Designing a minibinder against a bacterial LysR family transcriptional regulator

This site asks one small protein to satisfy several kinds of chemistry at once. A target helix displays aromatic rings among charged and polar side chains, and nearby lie short strands and a glycine-rich loop that offer hydroxyls and backbone groups. A binder has to cover the rings without leaving the polar groups buried and unpaired.

The target is a bacterial LysR family transcriptional regulator, with this sequence: MVERTPRLRIIAATIGPGKANLLEHIAEERSISEAARQMKMSYKRAWQLIEALNTTFRRPLVESVAGGTQGGGSRLTPTGKRVLALYRELCAQSEAAGERELRALHRLLKTKPKPSAAKARR

The 65-residue starting minibinder is: MTITLEEFIALLGDPDDPEPLSPRALRMIAADVEFNGTPPTPDGELTREEFIAAARRFADELEAQ

Co-folded model of the target and the binder:
Amino acid sequence: MVERTPRLRIIAATIGPGKANLLEHIAEERSISEAARQMKMSYKRAWQLIEALNTTFRRPLVESVAGGTQGGGSRLTPTGKRVLALYRELCAQSEAAGERELRALHRLLKTKPKPSAAKARR
Amino acid sequence: MTITLEEFIALLGDPDDPEPLSPRALRMIAADVEFNGTPPTPDGELTREEFIAAARRFADELEAQ
């Protein structure tokens, strides 16, 4: 299935599909190990992304919560939730604004596209 | 505790990946395992307590150079 909502890479805020997906998985799984496994990325890579997220904005996006209830977990901070929501909204707005262009691009694709930012910059 | 930093990093991901973890990242990892319980290491390599201690030790060592 070709994803119709464009997945943006916002260079000024250093957030793109990988970091946004990680935030989504953390909110759902409440475990960094499980989020990494779901994304088929190494534990090391996931923590590199978390460190980047937690140092890019004025406040951290991801925190670990002590297990005073049903056990601890990882979660999004209020800032993390807001950043993810803004990212999702920008992707949705981009899809709405560029619907015609996106349909034209999709007609030019072979089948299952493999995005490559490095090829685009050659 | 005989594990080197290189060996510890290899447990966390692809051993051919040269990208280092910062002291901040190592401390975040240690805190996460302390709160959430399960280190990502293979069975029998490090206990939870050993993992936390190693991560914190290596963070301290990297800051001290």

Every structure and binding outcome here is computed, and none comes from experiment. Mutations always refer to the binder. Each variant is built from the current lead and compared with it, beginning with the starting design.

1. For the variant with L12Y, A25Y, D32S and P40A, in which direction does predicted binding move? Steeply downward, and the starting design remains the current lead. In that design, L12 on the binder's first helix packs against target Y43 and K44 and makes backbone hydrogen bonds with them. On the second helix, A25 sits against target E51, while D32 lies on target W47 and hydrogen-bonds to target S64 and S74. The binder's loop residue P40 touches target Y43. The variant cannot be placed reliably, so its contacts are unknown. The tyrosines may crowd the interface, and serine may fall short of aspartate's partners.

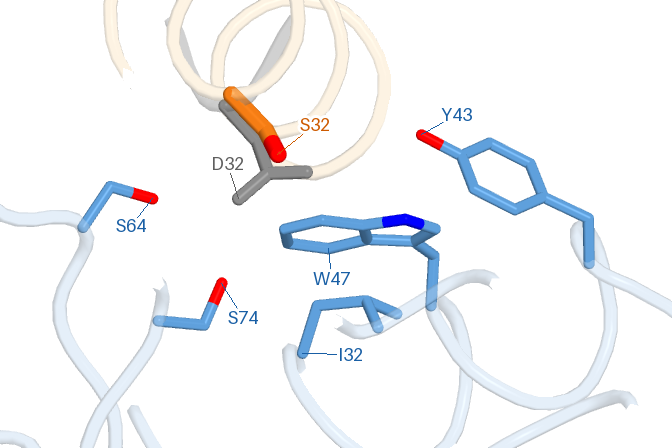
D32S, laid onto the lead's pose, with the old side chain in gray, the new one in orange and target residues, including W47, S64 and S74, in blue. Dashes in these pictures mark polar contacts in a single prediction; some don't hold up in repeat predictions, and the text doesn't count them.

2. True or false: L12M with M28I is predicted to make a weaker binder. True, much weaker, and the pair is dropped. Binder L12 normally covers target Y43 and K44, and M28 reaches from the second helix to target W47 and N54. No trustworthy complex emerges for the variant. Both swaps keep a hydrophobic side chain, which suggests that shape matters: isoleucine, for example, branches close to the backbone and lacks methionine's flexible reach.

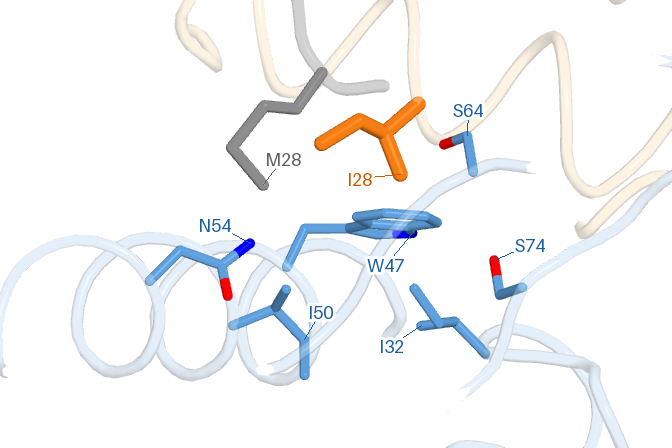
M28I, shown with target residues including W47, I50 and N54.

3. Is A25V with P40Y a predicted gain of affinity? No, computed affinity falls, and the current lead stands. Binder V25 keeps alanine's contact with target E51 and also reaches target W47, but Y40 loses proline's hold on target Y43. Binder R24 and M28 leave target T55 and N54, respectively, and binder D32 trades its hydrogen bond with target S64 for one with Y43. The second helix seems to shift, so a contact added locally may cost others along its length.

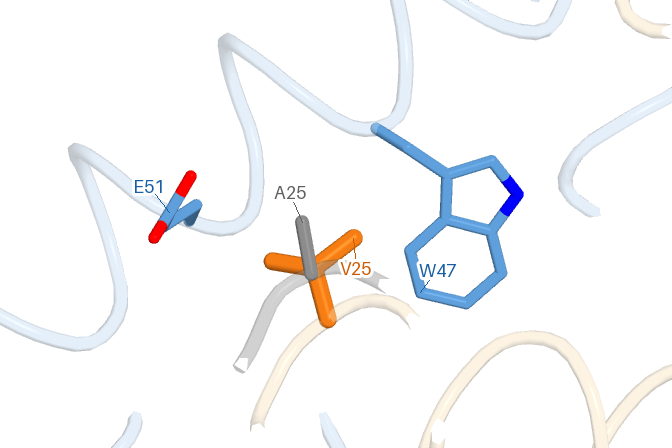
A25V, shown with target W47 and E51.

4. Is modelled binding tighter or looser after A25P, V33N, F35V and P40E? Far looser, and none is kept. Binder P25 still touches target E51, though proline tends to distort a helix. Binder N33 hydrogen-bonds to target Y43, which valine only grazed, while E40 loses contact with that ring. Binder F35 had spread across target S64, V65 and A66, whereas the smaller V35 meets G72 instead. Binder D14 and D17 gain contacts, but binder R24 and M28 lose target T55 and N54, and N36 loses its bond to the target G73 backbone. The new polar contacts apparently cannot make up for a disturbed second helix.

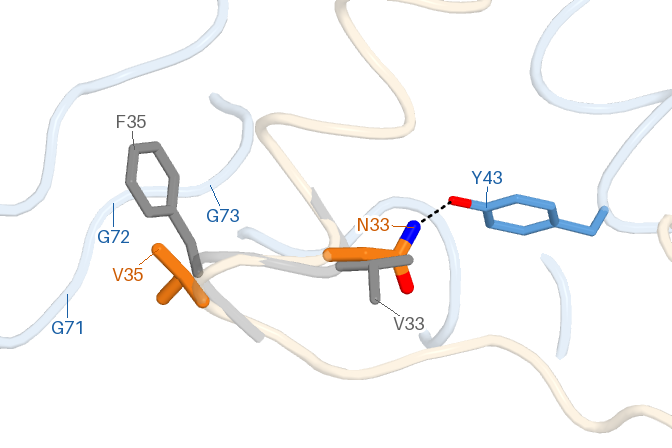
F35V and V33N, with the old binder laid onto the new pose, shown with target Y43, G71, G72 and G73.

5. True or false: I9N with E19D changes predicted binding very little. False; it improves, and this variant becomes the current lead. On the binder's first helix, I9 only packed against target K44, while N9 both packs and hydrogen-bonds with it. In the following loop, D19 keeps the backbone hydrogen bond to K44 that glutamate made. An amide suits a lysine's charged tip better than a hydrocarbon does, which may explain the gain, although the shorter acid could also help by steadying the loop.

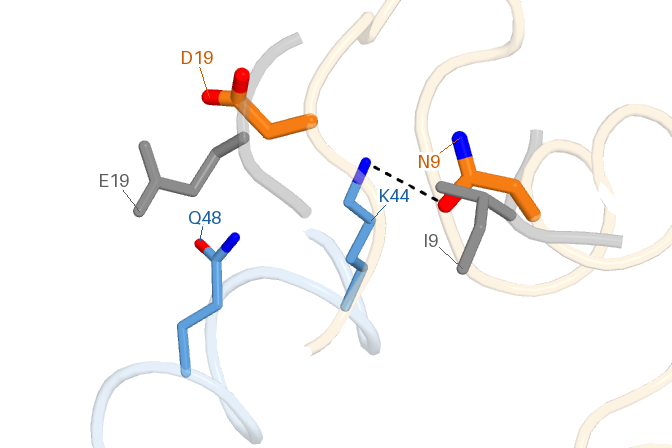
E19D and I9N, shown with target K44 and Q48.

6. In your opinion, do S22K, R24D, F35Y and N36D push predicted affinity up or down? Down, by a wide margin, so all are discarded. In the current lead, binder S22, just before the second helix, hydrogen-bonds to target E51, and R24 rests on target T55. Binder F35 covers target S64 through A66, and N36 bonds to target S74 and the G73 backbone. The variant has no dependable pose. Plausibly, D24 is repelled by target E51, and D36 misses the hydrogen-bond donor that asparagine supplies.

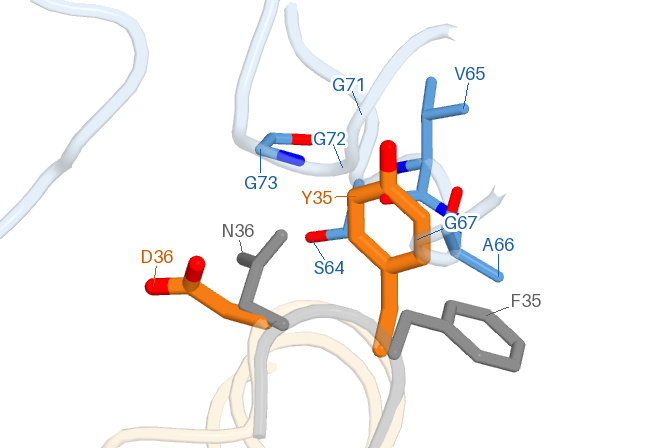
F35Y and N36D, laid onto the lead's pose, shown with target S64 through G67 and G71 through G73.

7. Which way does computed binding go for the variant with D17P and S22A? Sharply downward, leaving the current lead in place. Both positions lie in the loop between the binder's first two helices, where D17 forms a salt bridge with target K44 and S22 hydrogen-bonds to target E51. The new complex is too uncertain to read. Neither replacement side chain can pair with a charge, and proline also restricts the backbone, so the loop probably loses its polar anchors.

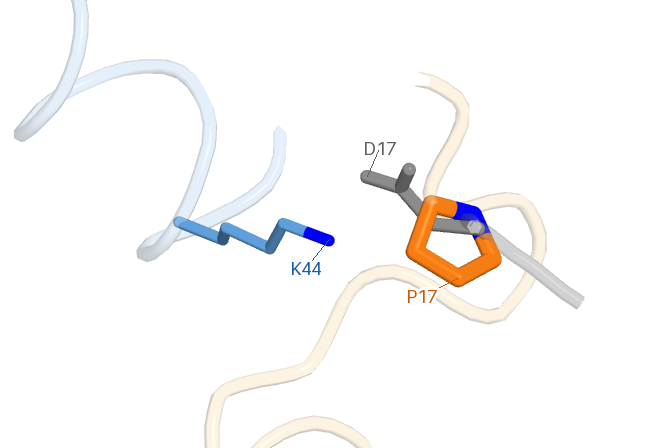
D17P, laid onto the lead's pose, shown with target K44.

8. True or false: V33I, T41I, D43P and E45V together weaken predicted binding. False, they strengthen it, and all are carried into the new lead. Binder I33 only brushes target Y43, as valine did. Binder positions 41, 43 and 45, in the loop after the second helix, have no lasting contact with the target before or after. The contacts do not explain this gain, though a stiffer or less acidic loop is one possibility.

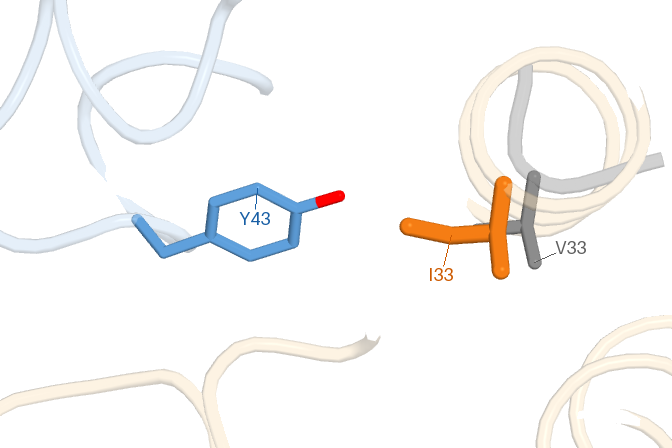
V33I, shown with target Y43.

9. Should I29A with A54R be expected to raise affinity? No, predicted affinity drops greatly, and the pair is set aside. From the binder's second helix, I29 spans target Y43 and W47, but alanine touches only W47. Binder position 54, on the third helix, stays clear of the target either way. Binder L12 moves from target Y43 to W47 and loses its backbone bond with K44, binder M28 leaves W47, and binder D14 picks up target S42 and K44. Removing bulk between the rings may let the interface rearrange, though an effect of R54 on the fold cannot be excluded.

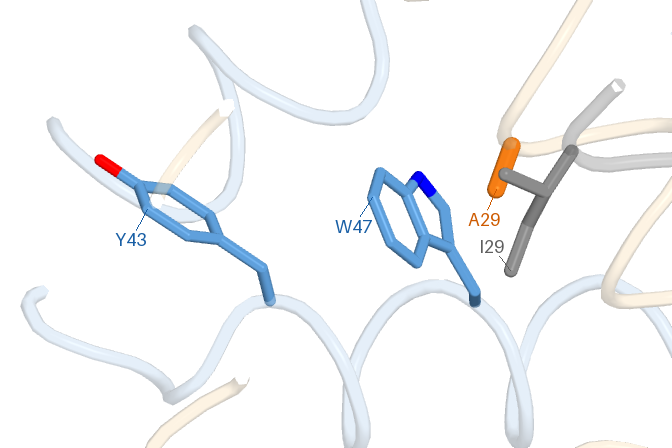
I29A, shown with target Y43 and W47.

10. Do A25V and D32W make the predicted complex tighter or looser? Much looser, so the current lead is retained. Binder A25 sits against target E51, while D32 packs on target W47 and S64 and hydrogen-bonds to S64 and S74. No credible pose is found for the variant. Tryptophan is far larger and cannot accept hydrogen bonds as a carboxylate does. Since A25V also appears in the milder loss of variant 3, suspicion falls on D32W, although the backgrounds differ.

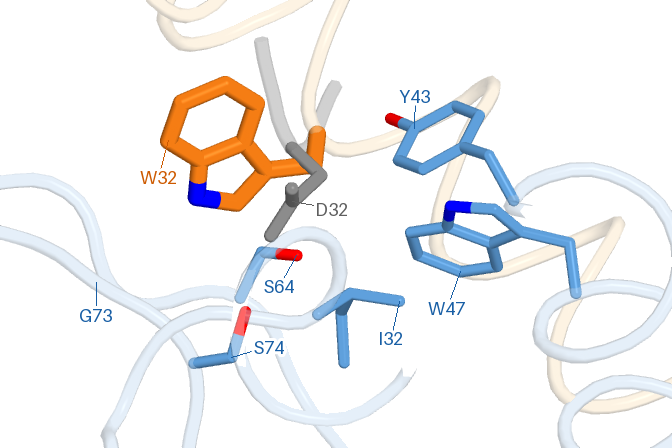
D32W, laid onto the lead's pose, shown with target residues including Y43, W47, S64 and S74.

11. True or false: compared with the current lead, N9K with D14E hardly alters modelled binding. False; it deteriorates badly, and neither is adopted. By this stage binder N9 only grazes target K44, and the binder's loop residue D14 is at the fringe of target S42. The variant's placement is unresolved, and such light contacts do little to explain the loss. Repulsion between the new lysine and target K44 is a reasonable guess.

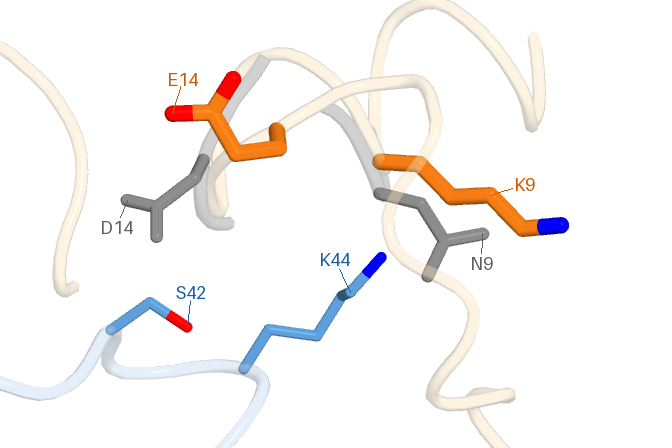
D14E and N9K, laid onto the lead's pose, shown with target S42 and K44.

12. Would you say D14E with L21I moves computed affinity up or down? Down, and the current lead stays. The longer binder E14 now packs against target S42, and I21, in the same loop, touches target K44 as leucine did. Farther away, binder D32 stops packing against target S64. The local contacts give no clear reason for the decline, but the distant change hints that altering this loop can affect how the second helix sits.

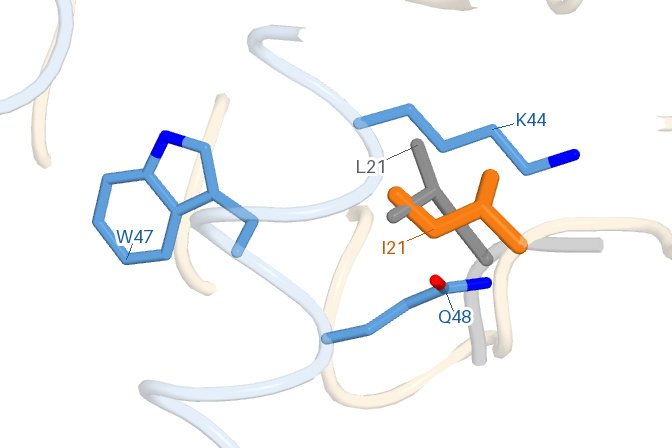
L21I, shown with target K44, W47 and Q48.

13. For the variant with R24V and A25H, what is the direction of any predicted change in binding? Strongly downward, and the variant is abandoned. Near the start of the binder's second helix, R24 lies along target E51 and T55, with A25 also against E51. The variant does not settle into a reliable complex. Valine removes a positive charge beside the glutamate, and histidine may be too large for alanine's space. Every replacement tried at position 25 is bigger than alanine and belongs to a variant predicted to be weaker, though never as the sole mutation.

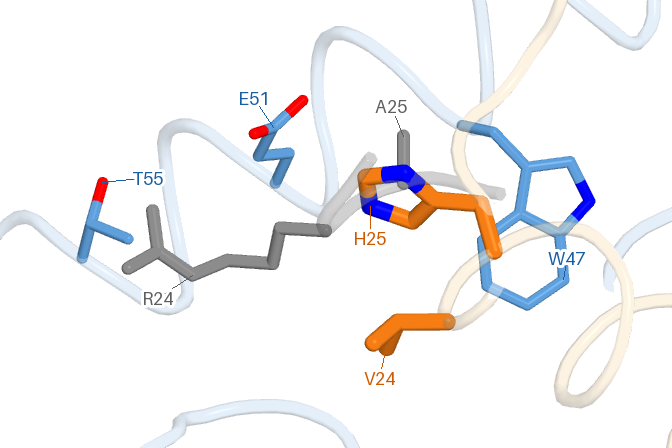
A25H and R24V, shown with target W47, E51 and T55.

14. True or false: L21F with R24Y is expected to weaken the binder. True, considerably, so the current lead is unchanged. Binder F21 still packs against target K44, and Y24 keeps arginine's contacts with target E51 and T55 while adding N54. However, binder A25 and M28 both lose E51, and binder L12 loses its backbone bond with K44. The rings may prop the binder away from the target helix, and tyrosine cannot complement the glutamate's charge.

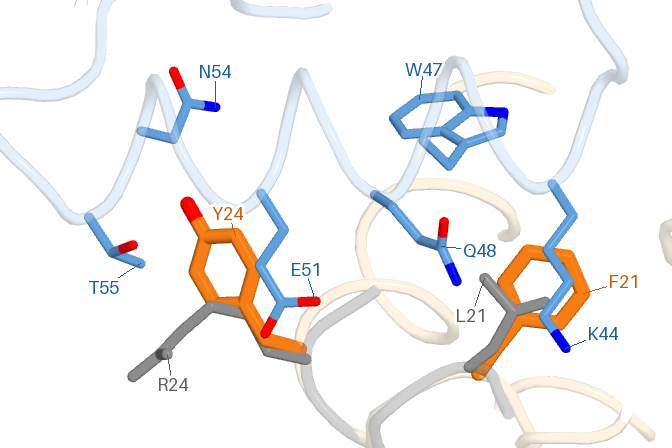
R24Y and L21F, shown with target K44, W47, Q48, E51, N54 and T55.

15. Does M28V with P40V bring a gain in modelled affinity? No, it brings a large loss and is not carried forward. In the current lead, binder M28 stretches across target W47, I50, E51 and N54, and binder P40 rests against target Y43. The variant's position on the target is uncertain. Valine, like the isoleucine tried earlier at position 28, is short and branched and probably cannot cover methionine's ground. Losing the loop proline may add to the cost.

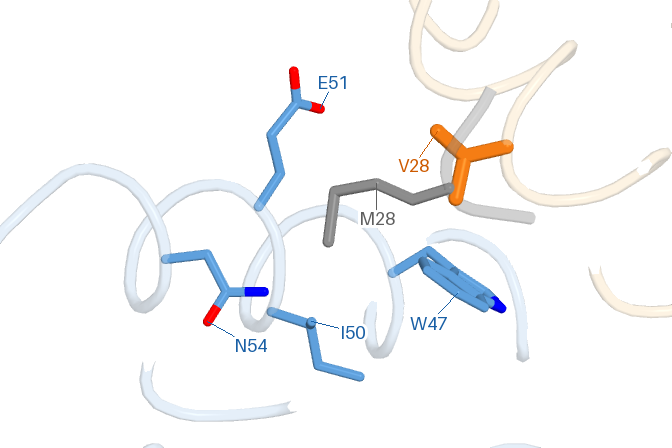
M28V, shown with target W47, I50, E51 and N54.

16. Is predicted binding tighter or looser with D17V and F35Y? A great deal looser, and both are dropped. Binder V17 keeps the backbone hydrogen bond to target K44 but cannot form aspartate's salt bridge. Binder Y35 touches target A66 yet loses phenylalanine's contacts with S64 and V65, perhaps because the added hydroxyl displaces the ring. A new hydrogen bond from binder D14 to target S42 seems too little to offset the losses.

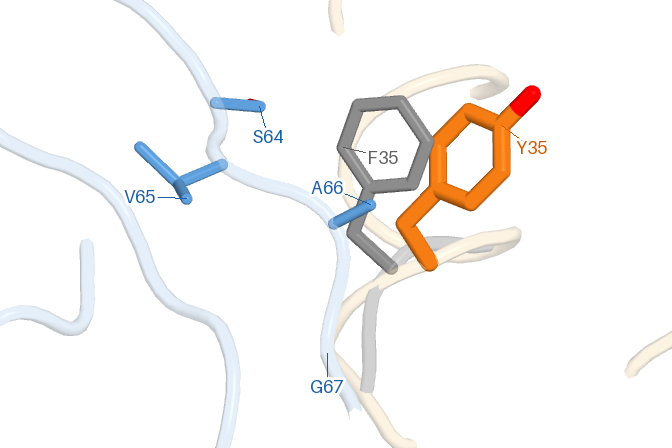
F35Y, shown with target S64, V65, A66 and G67.

17. True or false: P23A with A31Q leaves computed binding about where it is. False; binding improves, giving a new lead. Both positions are on the binder's second helix, and neither holds a steady target contact before or after. Elsewhere, binder L12 regains a backbone hydrogen bond with target Y43, and binder N36 gains one to the target V65 backbone. The effect appears indirect, perhaps a small adjustment of the helix that seats existing contacts better.

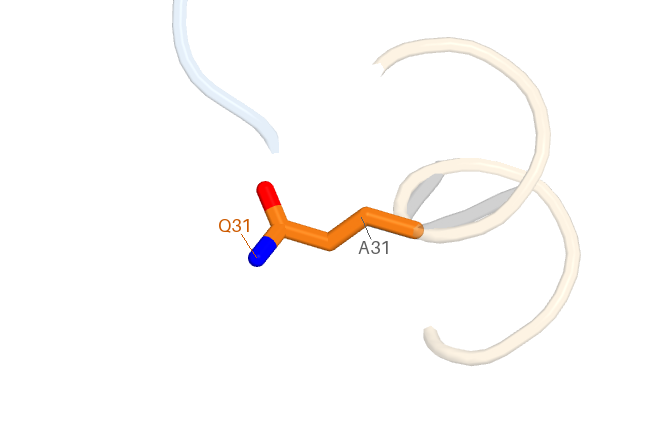
A31Q, with no target residue close enough to be drawn.

18. What is your view: do L12F and F35E send predicted affinity up or down? Far down, and the current lead holds. Binder F12 still packs against target Y43 and K44 but lacks leucine's backbone bond with Y43. Binder E35 keeps target A66 while losing S64 and V65. Binder D32 also stops packing on S64, and binder N36 loses its bond to V65. A flexible, charged side chain is probably a poor substitute for a flat ring here, and the bulkier F12 may hinder the close backbone approach.

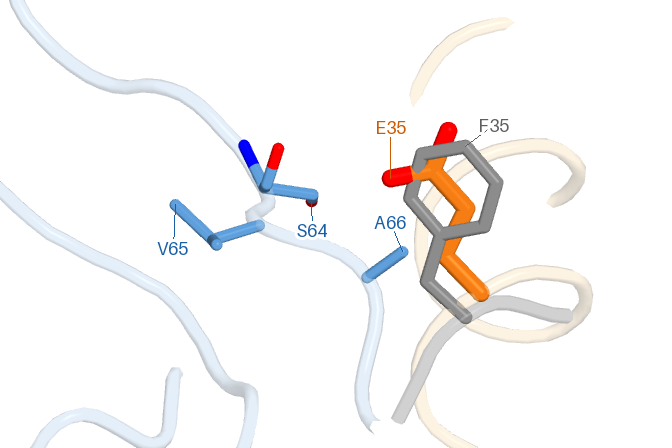
F35E, shown with target S64, V65 and A66.

The best design overall is variant 17, which carries I9N, E19D, P23A, A31Q, V33I, T41I, D43P and E45V. Its interface is modelled with confidence, and it is predicted to bind far better than the starting design.

Its sequence is: MTITLEEFNALLGDPDDPDPLSARALRMIAQDIEFNGTPPIPPGVLTREEFIAAARRFADELEAQ

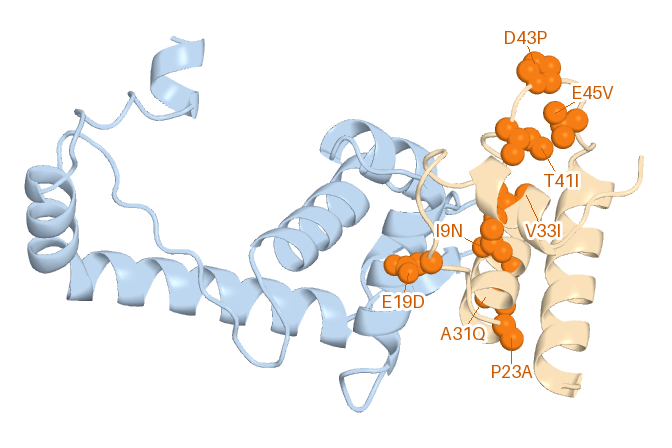
The whole final complex, with the target in pale blue, the binder in pale orange and side chains that differ from the start as orange spheres.

Because mutations always came in groups, the preferences at single positions are inferences. The predictions favor covering target Y43 and W47 with well-fitted nonpolar side chains: leucine at binder position 12, whose backbone also bonds to the target, flexible methionine at 28, isoleucine at 29 and proline at 40. Around target K44 they favor acidic and polar partners, notably the salt bridge from binder D17 and backbone bonds from D17 and D19, with L21 packed alongside. Target E51 is best met by a hydroxyl at binder position 22, arginine at 24 for a salt bridge, and a small alanine at 25. At the target's strands and glycine-rich loop, the favored binder residues are D32 for the serine hydroxyls, F35 for flat packing and N36 for backbone hydrogen bonds.

The predictions disfavor like charges beside target K44 or E51, larger rings forced into snug positions, short branched replacements for binder M28, and the loss of polar anchors. The computed gains come from leaving those central residues intact and changing positions at the edge of the interface or outside it.